# Nanobody edits against the aspartyl protease of Adonisia turfae

Target, the Adonisia turfae aspartyl protease: MAKDSTVAVATAPVAATATGVARVPIIQRRGGTPVIAVNFNGRRYPMILDTGASHTHITRAMANDLGINVVGQASVATASNSRAVVDVGYVESISVGNITHRNLPVSIGDAVPIGLLGNDVYKNFDVILQVNSVEFRPR

Starting nanobody, numbered sequentially along the chain: EVQLQASGGGLVQAGGSLRLSCAASRSIRDFNTMGWYRQAPGKQRELVASIASDGMEIYPDSVKGRFAISRDNAENTVYLQMNSLKPEDTAVYYCNTHDDDGNDFWGQGTQVTVSS

A model of the two together, with the target as the first chain:
Amino acid sequence: MAKDSTVAVATAPVAATATGVARVPIIQRRGGTPVIAVNFNGRRYPMILDTGASHTHITRAMANDLGINVVGQASVATASNSRAVVDVGYVESISVGNITHRNLPVSIGDAVPIGLLGNDVYKNFDVILQVNSVEFRPR
Amino acid sequence: EVQLQASGGGLVQAGGSLRLSCAASRSIRDFNTMGWYRQAPGKQRELVASIASDGMEIYPDSVKGRFAISRDNAENTVYLQMNSLKPEDTAVYYCNTHDDDGNDFWGQGTQVTVSS
Repeated sequence: MAKDSTVAVATAPVAATATGVARVPIIQRRGGTPVIAVNFNGRRYPMILDTGASHTHITRAMANDLGINVVGQASVATASNSRAVVDVGYVESISVGNITHRNLPVSIGDAVPIGLLGNDVYKNFDVILQVNSVEFRPR
Repeated sequence: EVQLQASGGGLVQAGGSLRLSCAASRSIRDFNTMGWYRQAPGKQRELVASIASDGMEIYPDSVKGRFAISRDNAENTVYLQMNSLKPEDTAVYYCNTHDDDGNDFWGQGTQVTVSS
């Protein structure tokens, strides 16, 4: 018997709905901060849910896995200095829960060992932390 | 469904400046990015500058420090200020936008010619 096709199809896109509330499991915590699985180009990656980040950040390993090239650099504000220079690439598709974006610019670097999911992804949603999940509720 | 109107090109001497404008027919608040690309004869189209919805500005090394992108959400317009122009900047400049659904929209080009 063939394996369950849901495992072979690693992508499980979640369509956003106007009435839909999506509950996404917390797969671990890093220093109390939730880590959730996020789909990038149909592949799942652990991402820190960082409500203090304006932009989504991926590691260079993720960029290499996804075939994302650096297209330029951005100057961004940081907490410890007025501006930092970061590499930028475009993600063709990103989704988590009921949220989907296409052609999203993300910063690329190794400041943290896994990616940071920033406000650019969930800006139109209320983010509600529950015991073992994160709820994305459309505004 | 969005129309982009680029303007501001022309002939300028090396070291000079030009300001390009790209007016959108709809609100630009809803696009992931707006930006400028250029294409010289026999070359591939390349990114010149891009601005994300949150105001993050993206530049390749070839123009960083000389070009500045900005947006005016009230006028639905994106600008490219080009300073310290070089003959290598001679190209047709296109404005472009990407929406959340992955659709690309392109304006017509505006010619920039930098003489030595």

Every structure and binding effect described here was predicted by computation, and none was measured.

## CDR2 and CDR3 against the target's strands

The first mutant combined E to P at position 57 in CDR2 with G to N at position 102 in CDR3. Relative to the starting design, the pair made the predicted interaction much weaker. Binder E57 had only brushed target Q73, A74 and S75, and binder G102 had grazed target R102 and N103. The mutant could not be placed reliably on the target. Introducing proline or removing glycine restricts the backbone, so either edit may have disturbed a loop. The starting sequence remained the working design.

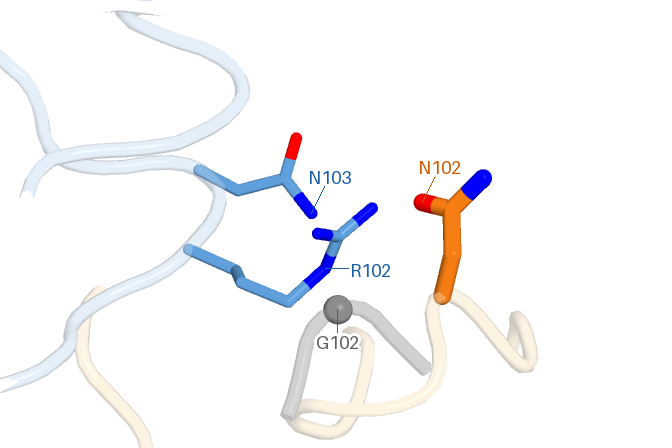
G to N at binder position 102, laid onto the earlier pose near target R102 and N103, with the old side chain gray, the new one orange and target residues blue. Throughout, dashed lines are the polar contacts of just the one model drawn; the discussion ignores those that don't recur across predictions.

With the working design as the baseline, D to V at position 100 in CDR3 kept predicted affinity about level. The aspartate had hydrogen-bonded to target H101 and made a backbone-to-backbone bond with target R102. Valine lost both bonds but rested against H101, while the backbone of binder F31 gained a hydrogen bond to target K123. These changes may have offset each other, and the edit was not kept.

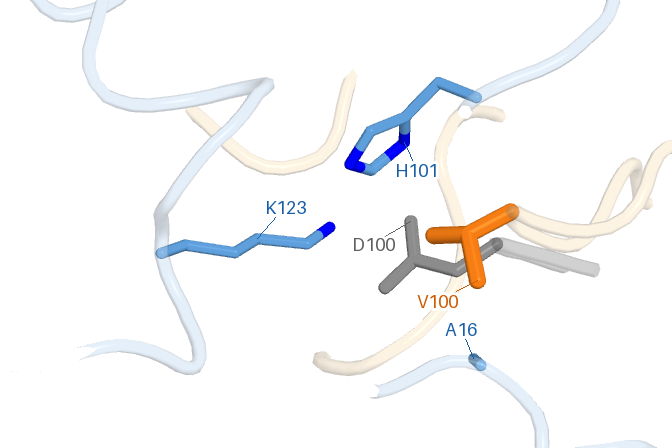
D to V at binder position 100, with the old binder laid onto the new pose, near target A16, H101 and K123.

Swapped into the working design, Y to D at position 59 and D to L at position 100 impaired predicted binding. Binder Y59 in CDR2 had paired its backbone with that of target Q73, and binder D100 had held target H101 and R102. The mutant had no dependable placement. Both ends of the interface were edited at once, so neither edit could be blamed alone.

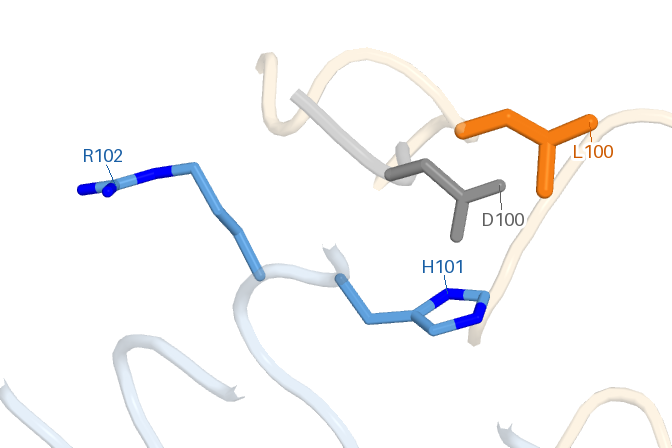
D to L at binder position 100, laid onto the earlier pose, beside target H101 and R102.

I to L at position 58, together with H to R at position 98, was predicted to be a major setback. Binder I58 in CDR2 had sat against target G72 and V88, and binder H98 in CDR3 against target N103. No convincing complex emerged. Leucine branches differently from isoleucine, and arginine is longer than histidine and positively charged, so either might have fitted poorly.

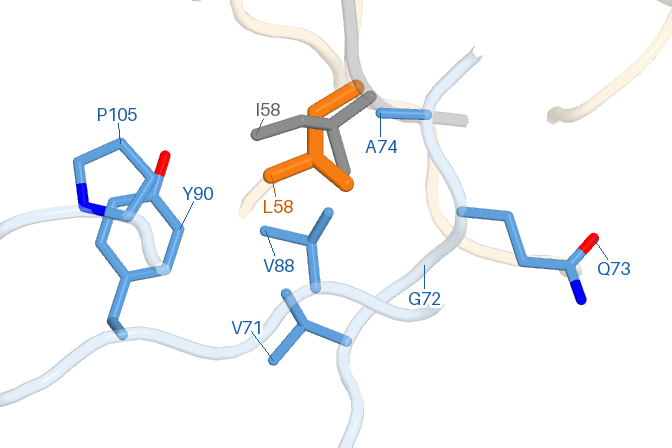
I to L at binder position 58, among target V71, G72, Q73, A74, V88, Y90 and P105.

In the mutant with Y to T at position 59, the modelled interaction was weakened. Threonine kept the backbone bond to target Q73, but nearby binder M56 lost contact with target V76. The aromatic ring may therefore have helped indirectly, by holding CDR2 in shape. Tyrosine stayed.

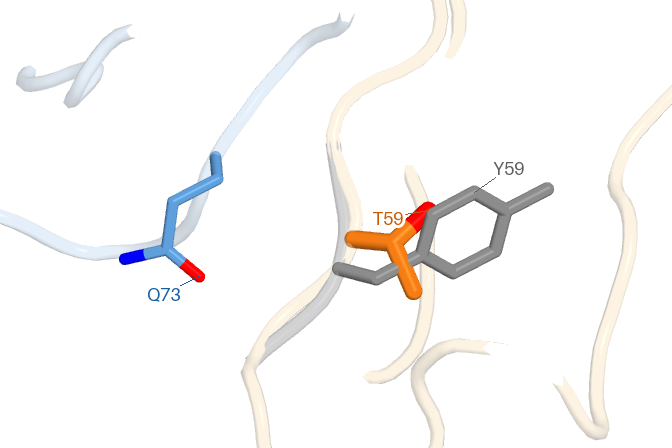
Y to T at binder position 59, beside target Q73.

## CDR1 at target Y90, and CDR3 at target H101

Predicted binding under T to V at position 33 in CDR1 was severely impaired. The threonine had lain against target Y90 and P105, and with valine the binder found no reliable position. The two side chains are nearly the same size, but valine has a methyl in place of the hydroxyl. This suggested that the site needed a polar group, although no hydrogen bond from threonine to the target had been seen.

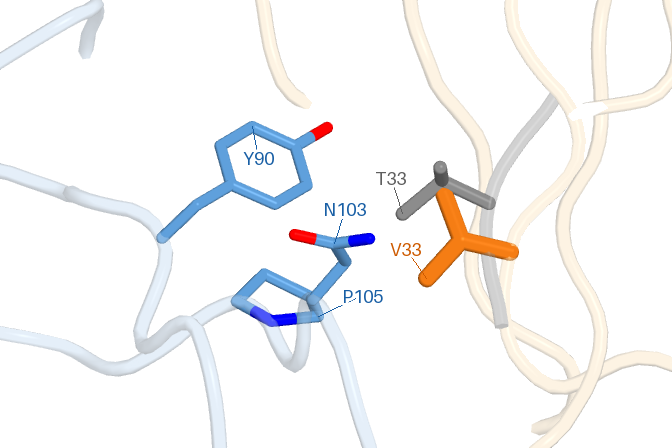
T to V at binder position 33, near target Y90, N103 and P105.

Relative to the working design, D to V at position 100 with D to K at position 104 made the predicted interaction stronger. Binder V100 again traded a hydrogen bond to target H101 for nonpolar contact, but this time kept the backbone bond to target R102. Binder position 104, also in CDR3, made no lasting contact as either residue. Since valine alone had been neutral, the gain appeared to need the lysine, perhaps through loop shape or overall charge; the contacts did not explain it. Both edits entered the working design.

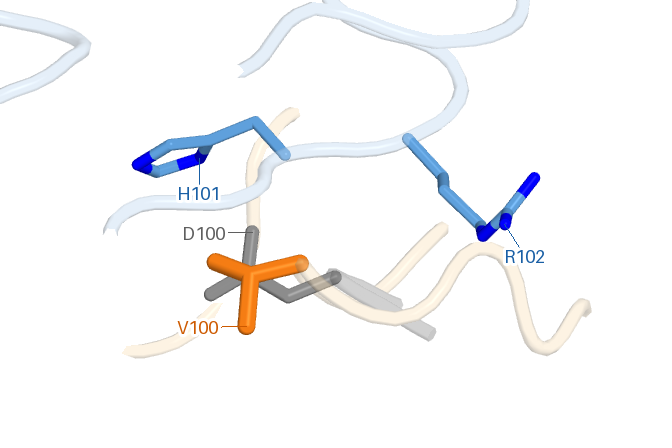
D to V at binder position 100, beside target H101 and R102.

## The CDR2 turn and the surrounding loops

With that design as the baseline, S to N at position 53 and D to S at position 54 raised predicted affinity. Binder S53 had hydrogen-bonded to target K123, whereas asparagine lay against both K123 and D120. Binder D54 had touched and hydrogen-bonded to target S54, and its replacement met target H55 instead. Binder M56 also gained contact with target P105. Two hydrogen bonds were given up, so a closer fit of the CDR2 turn was a plausible reason for the gain. Both edits were carried forward, with their separate contributions unknown.

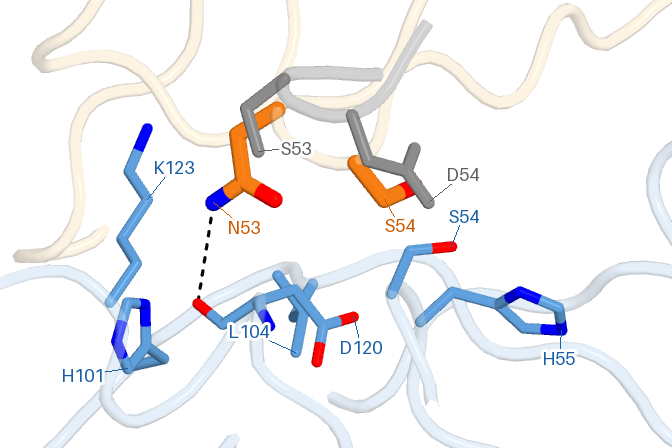
S to N at binder position 53 and D to S at position 54, with target S54, H55, H101, L104, D120 and K123.

Swapped into CDR3, H to P at position 98 and V to Q at position 100 impaired predicted binding. Binder H98 had by now been both touching and hydrogen-bonding to target N103, and proline kept the contact with a bond through its backbone. Glutamine, however, lost valine's hold on target H101 and R102. Binder framework residue L47 gained contact with target V71, evidently too little to compensate. The loss at position 100 was the most visible cause, though proline may also have strained the loop.

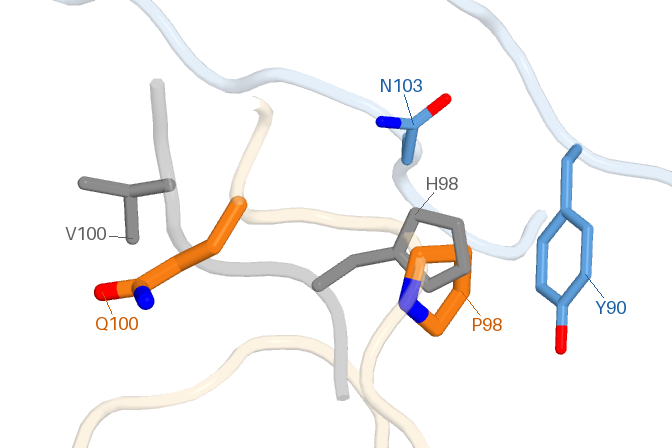
H to P at binder position 98 and V to Q at position 100, with the old binder laid onto the new pose, near target Y90 and N103.

E to K at position 57 was predicted to be a wash. Both side chains only skimmed target Q73, A74 and S75. Tolerance of a charge reversal suggested that this side chain faced mostly into solvent, and the working design kept its glutamate.

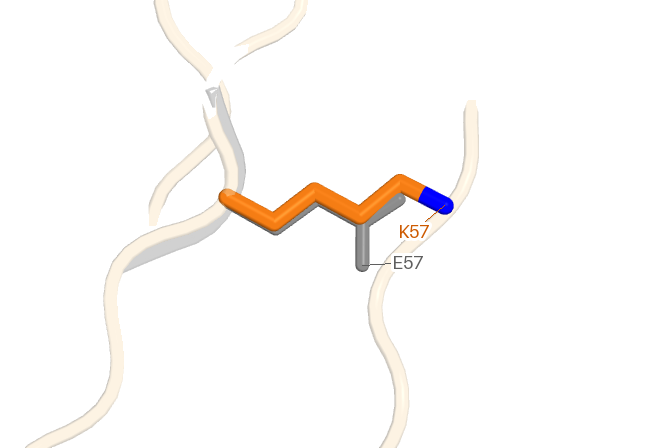
E to K at binder position 57, with no target residue close enough to be drawn.

In the mutant with N to L at position 32 and S to R at position 50, the modelled interaction was greatly weakened. Binder N32 in CDR1 had hydrogen-bonded to target H101 and the backbone of target R102 while touching target L104. Binder S50 in CDR2 had hydrogen-bonded to target Y90. No trustworthy arrangement was found for the mutant. Leucine cannot form side-chain hydrogen bonds, and arginine may have been too large for the serine's space.

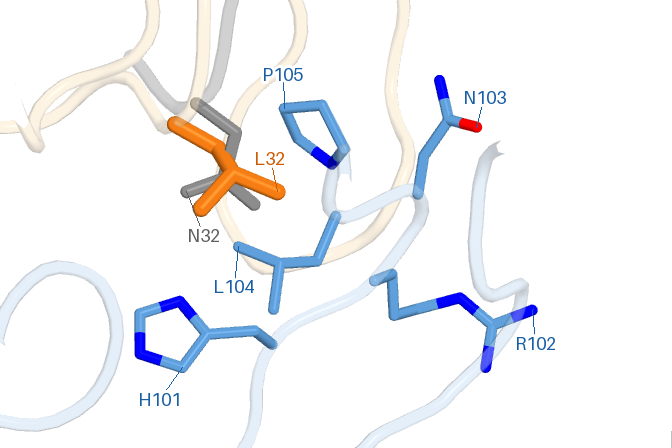
N to L at binder position 32, beside target H101, R102, N103, L104 and P105.

Predicted binding under Y to Q at position 59 and D to E at position 101 was impaired. Glutamine preserved the backbone bond to target Q73, and binder position 101 in CDR3 still only grazed target R102. Binder N53 lost contact with target K123. The result resembled that of threonine at position 59 and fitted a supporting role for tyrosine, although the second edit could have contributed.

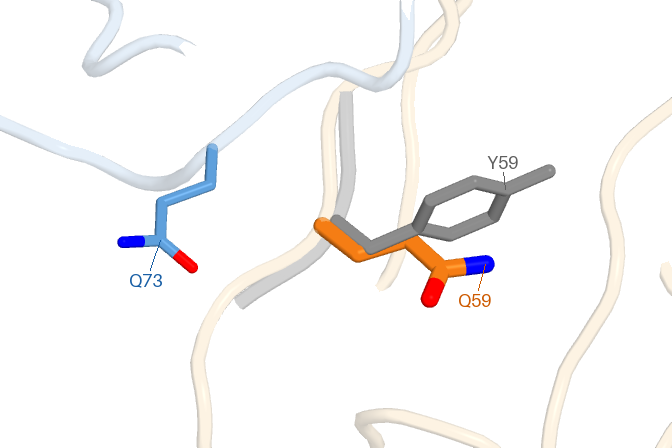
Y to Q at binder position 59, beside target Q73.

## CDR1 along the target's Y90 and H101 to P105

Relative to the working design, T to D at position 33 made the predicted interaction stronger. Aspartate kept threonine's contacts with target Y90 and P105 and added a hydrogen bond to Y90. Elsewhere, binder L47 gained contact with target V71 and binder N53 lost contact with target K123. A carboxylate is a good acceptor for a tyrosine hydroxyl, and together with the valine result this pointed to a preference for a short polar side chain. The edit joined the working design.

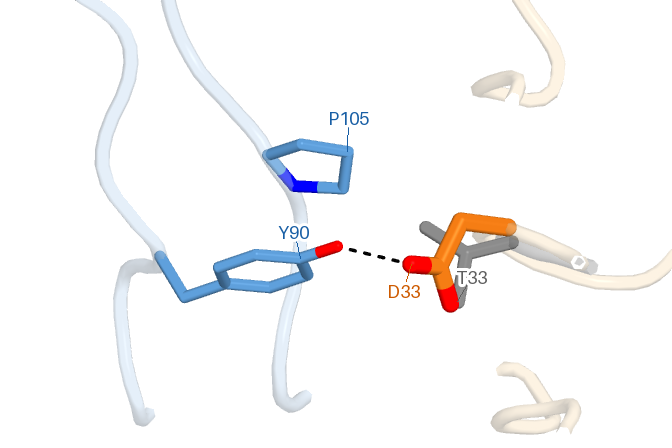
T to D at binder position 33, beside target Y90 and P105.

With this new baseline, R to H at position 29 and N to L at position 32 sharply lowered predicted affinity. Binder R29 had bonded to target K123 through its backbone, and histidine also hydrogen-bonded to that lysine. Binder N53 regained its K123 contact. Leucine touched target H101 and L104 but lost both of asparagine's hydrogen bonds, to target H101 and R102. Their loss was the likeliest explanation, though the leucine edit was never tested alone.

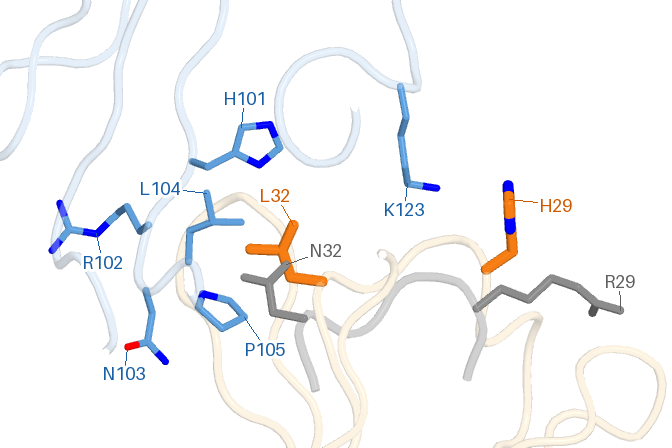
N to L at binder position 32 and R to H at position 29, with target H101, R102, N103, L104, P105 and K123.

Swapped into the working design, N to F at position 32 and H to P at position 98 severely impaired predicted binding. Phenylalanine touched only target H101, without asparagine's hydrogen bonds, and proline scarcely reached target N103, where histidine had been bonded. The binder shifted, and its V100 lost target H101 and R102. Binder E1, V2 and Q3 instead met target V9, A10 and V7, respectively. These contacts near the chain ends were probably a poor substitute for the lost network, and neither edit was kept.

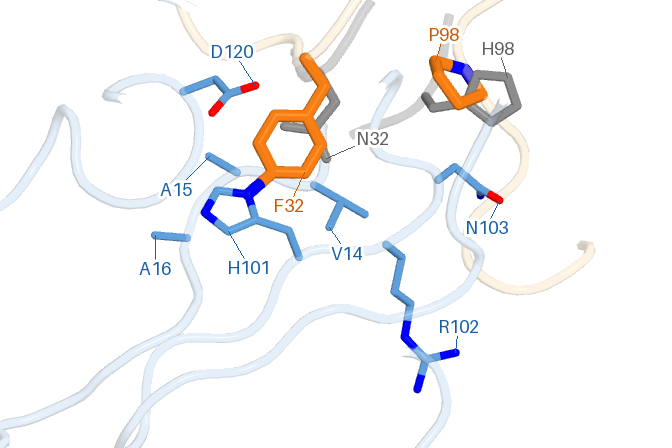
N to F at binder position 32 and H to P at position 98, with the old binder laid onto the new pose, near target V14, A15, A16, H101, R102, N103 and D120.

## What this target wants from a binder

The best design overall carried T to D at position 33, S to N at position 53, D to S at position 54, D to V at position 100 and D to K at position 104. It was predicted to bind far better than the starting nanobody, with a confidently modelled interface.

Final sequence: EVQLQASGGGLVQAGGSLRLSCAASRSIRDFNDMGWYRQAPGKQRELVASIANSGMEIYPDSVKGRFAISRDNAENTVYLQMNSLKPEDTAVYYCNTHDVDGNKFWGQGTQVTVSS

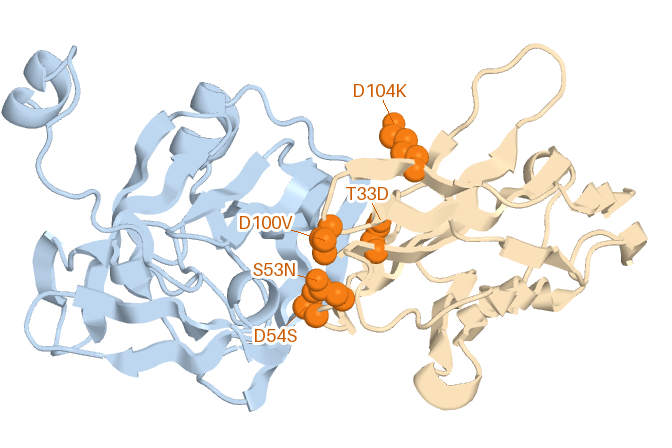
The whole final complex, with the target pale blue, the binder pale orange and side chains that differ from the start shown as orange spheres.

The predictions favored hydrogen-bonding partners along target H101 to N103. Binder N32 bonded to H101 and the R102 backbone, and binder H98 to N103. Binder V100 lay against H101 and paired with the R102 backbone, but helped only alongside binder K104. The clearest single-edit gain came at binder position 33, where a short polar side chain, best as aspartate, suited target Y90 and P105.

In CDR2, the predictions favored keeping nonpolar M56 and I58, which between them covered target H55, G72, A74, V76, V88, P105 and V106. Binder A52 added contact with P105, and binder L47 with target V71. The small, neutral binder pair N53 and S54 suited target D120 and H55. Tyrosine was preferred at binder position 59, even though its bond to target Q73 used only the backbone, while position 57 tolerated either charge.

The predictions argued against valine at binder position 33 and against replacing binder Y59. They also disfavored nonpolar residues at position 32, proline at 57 or 98, arginine at 50 or 98 and glutamine at 100, with less certainty because each was tested only alongside another edit.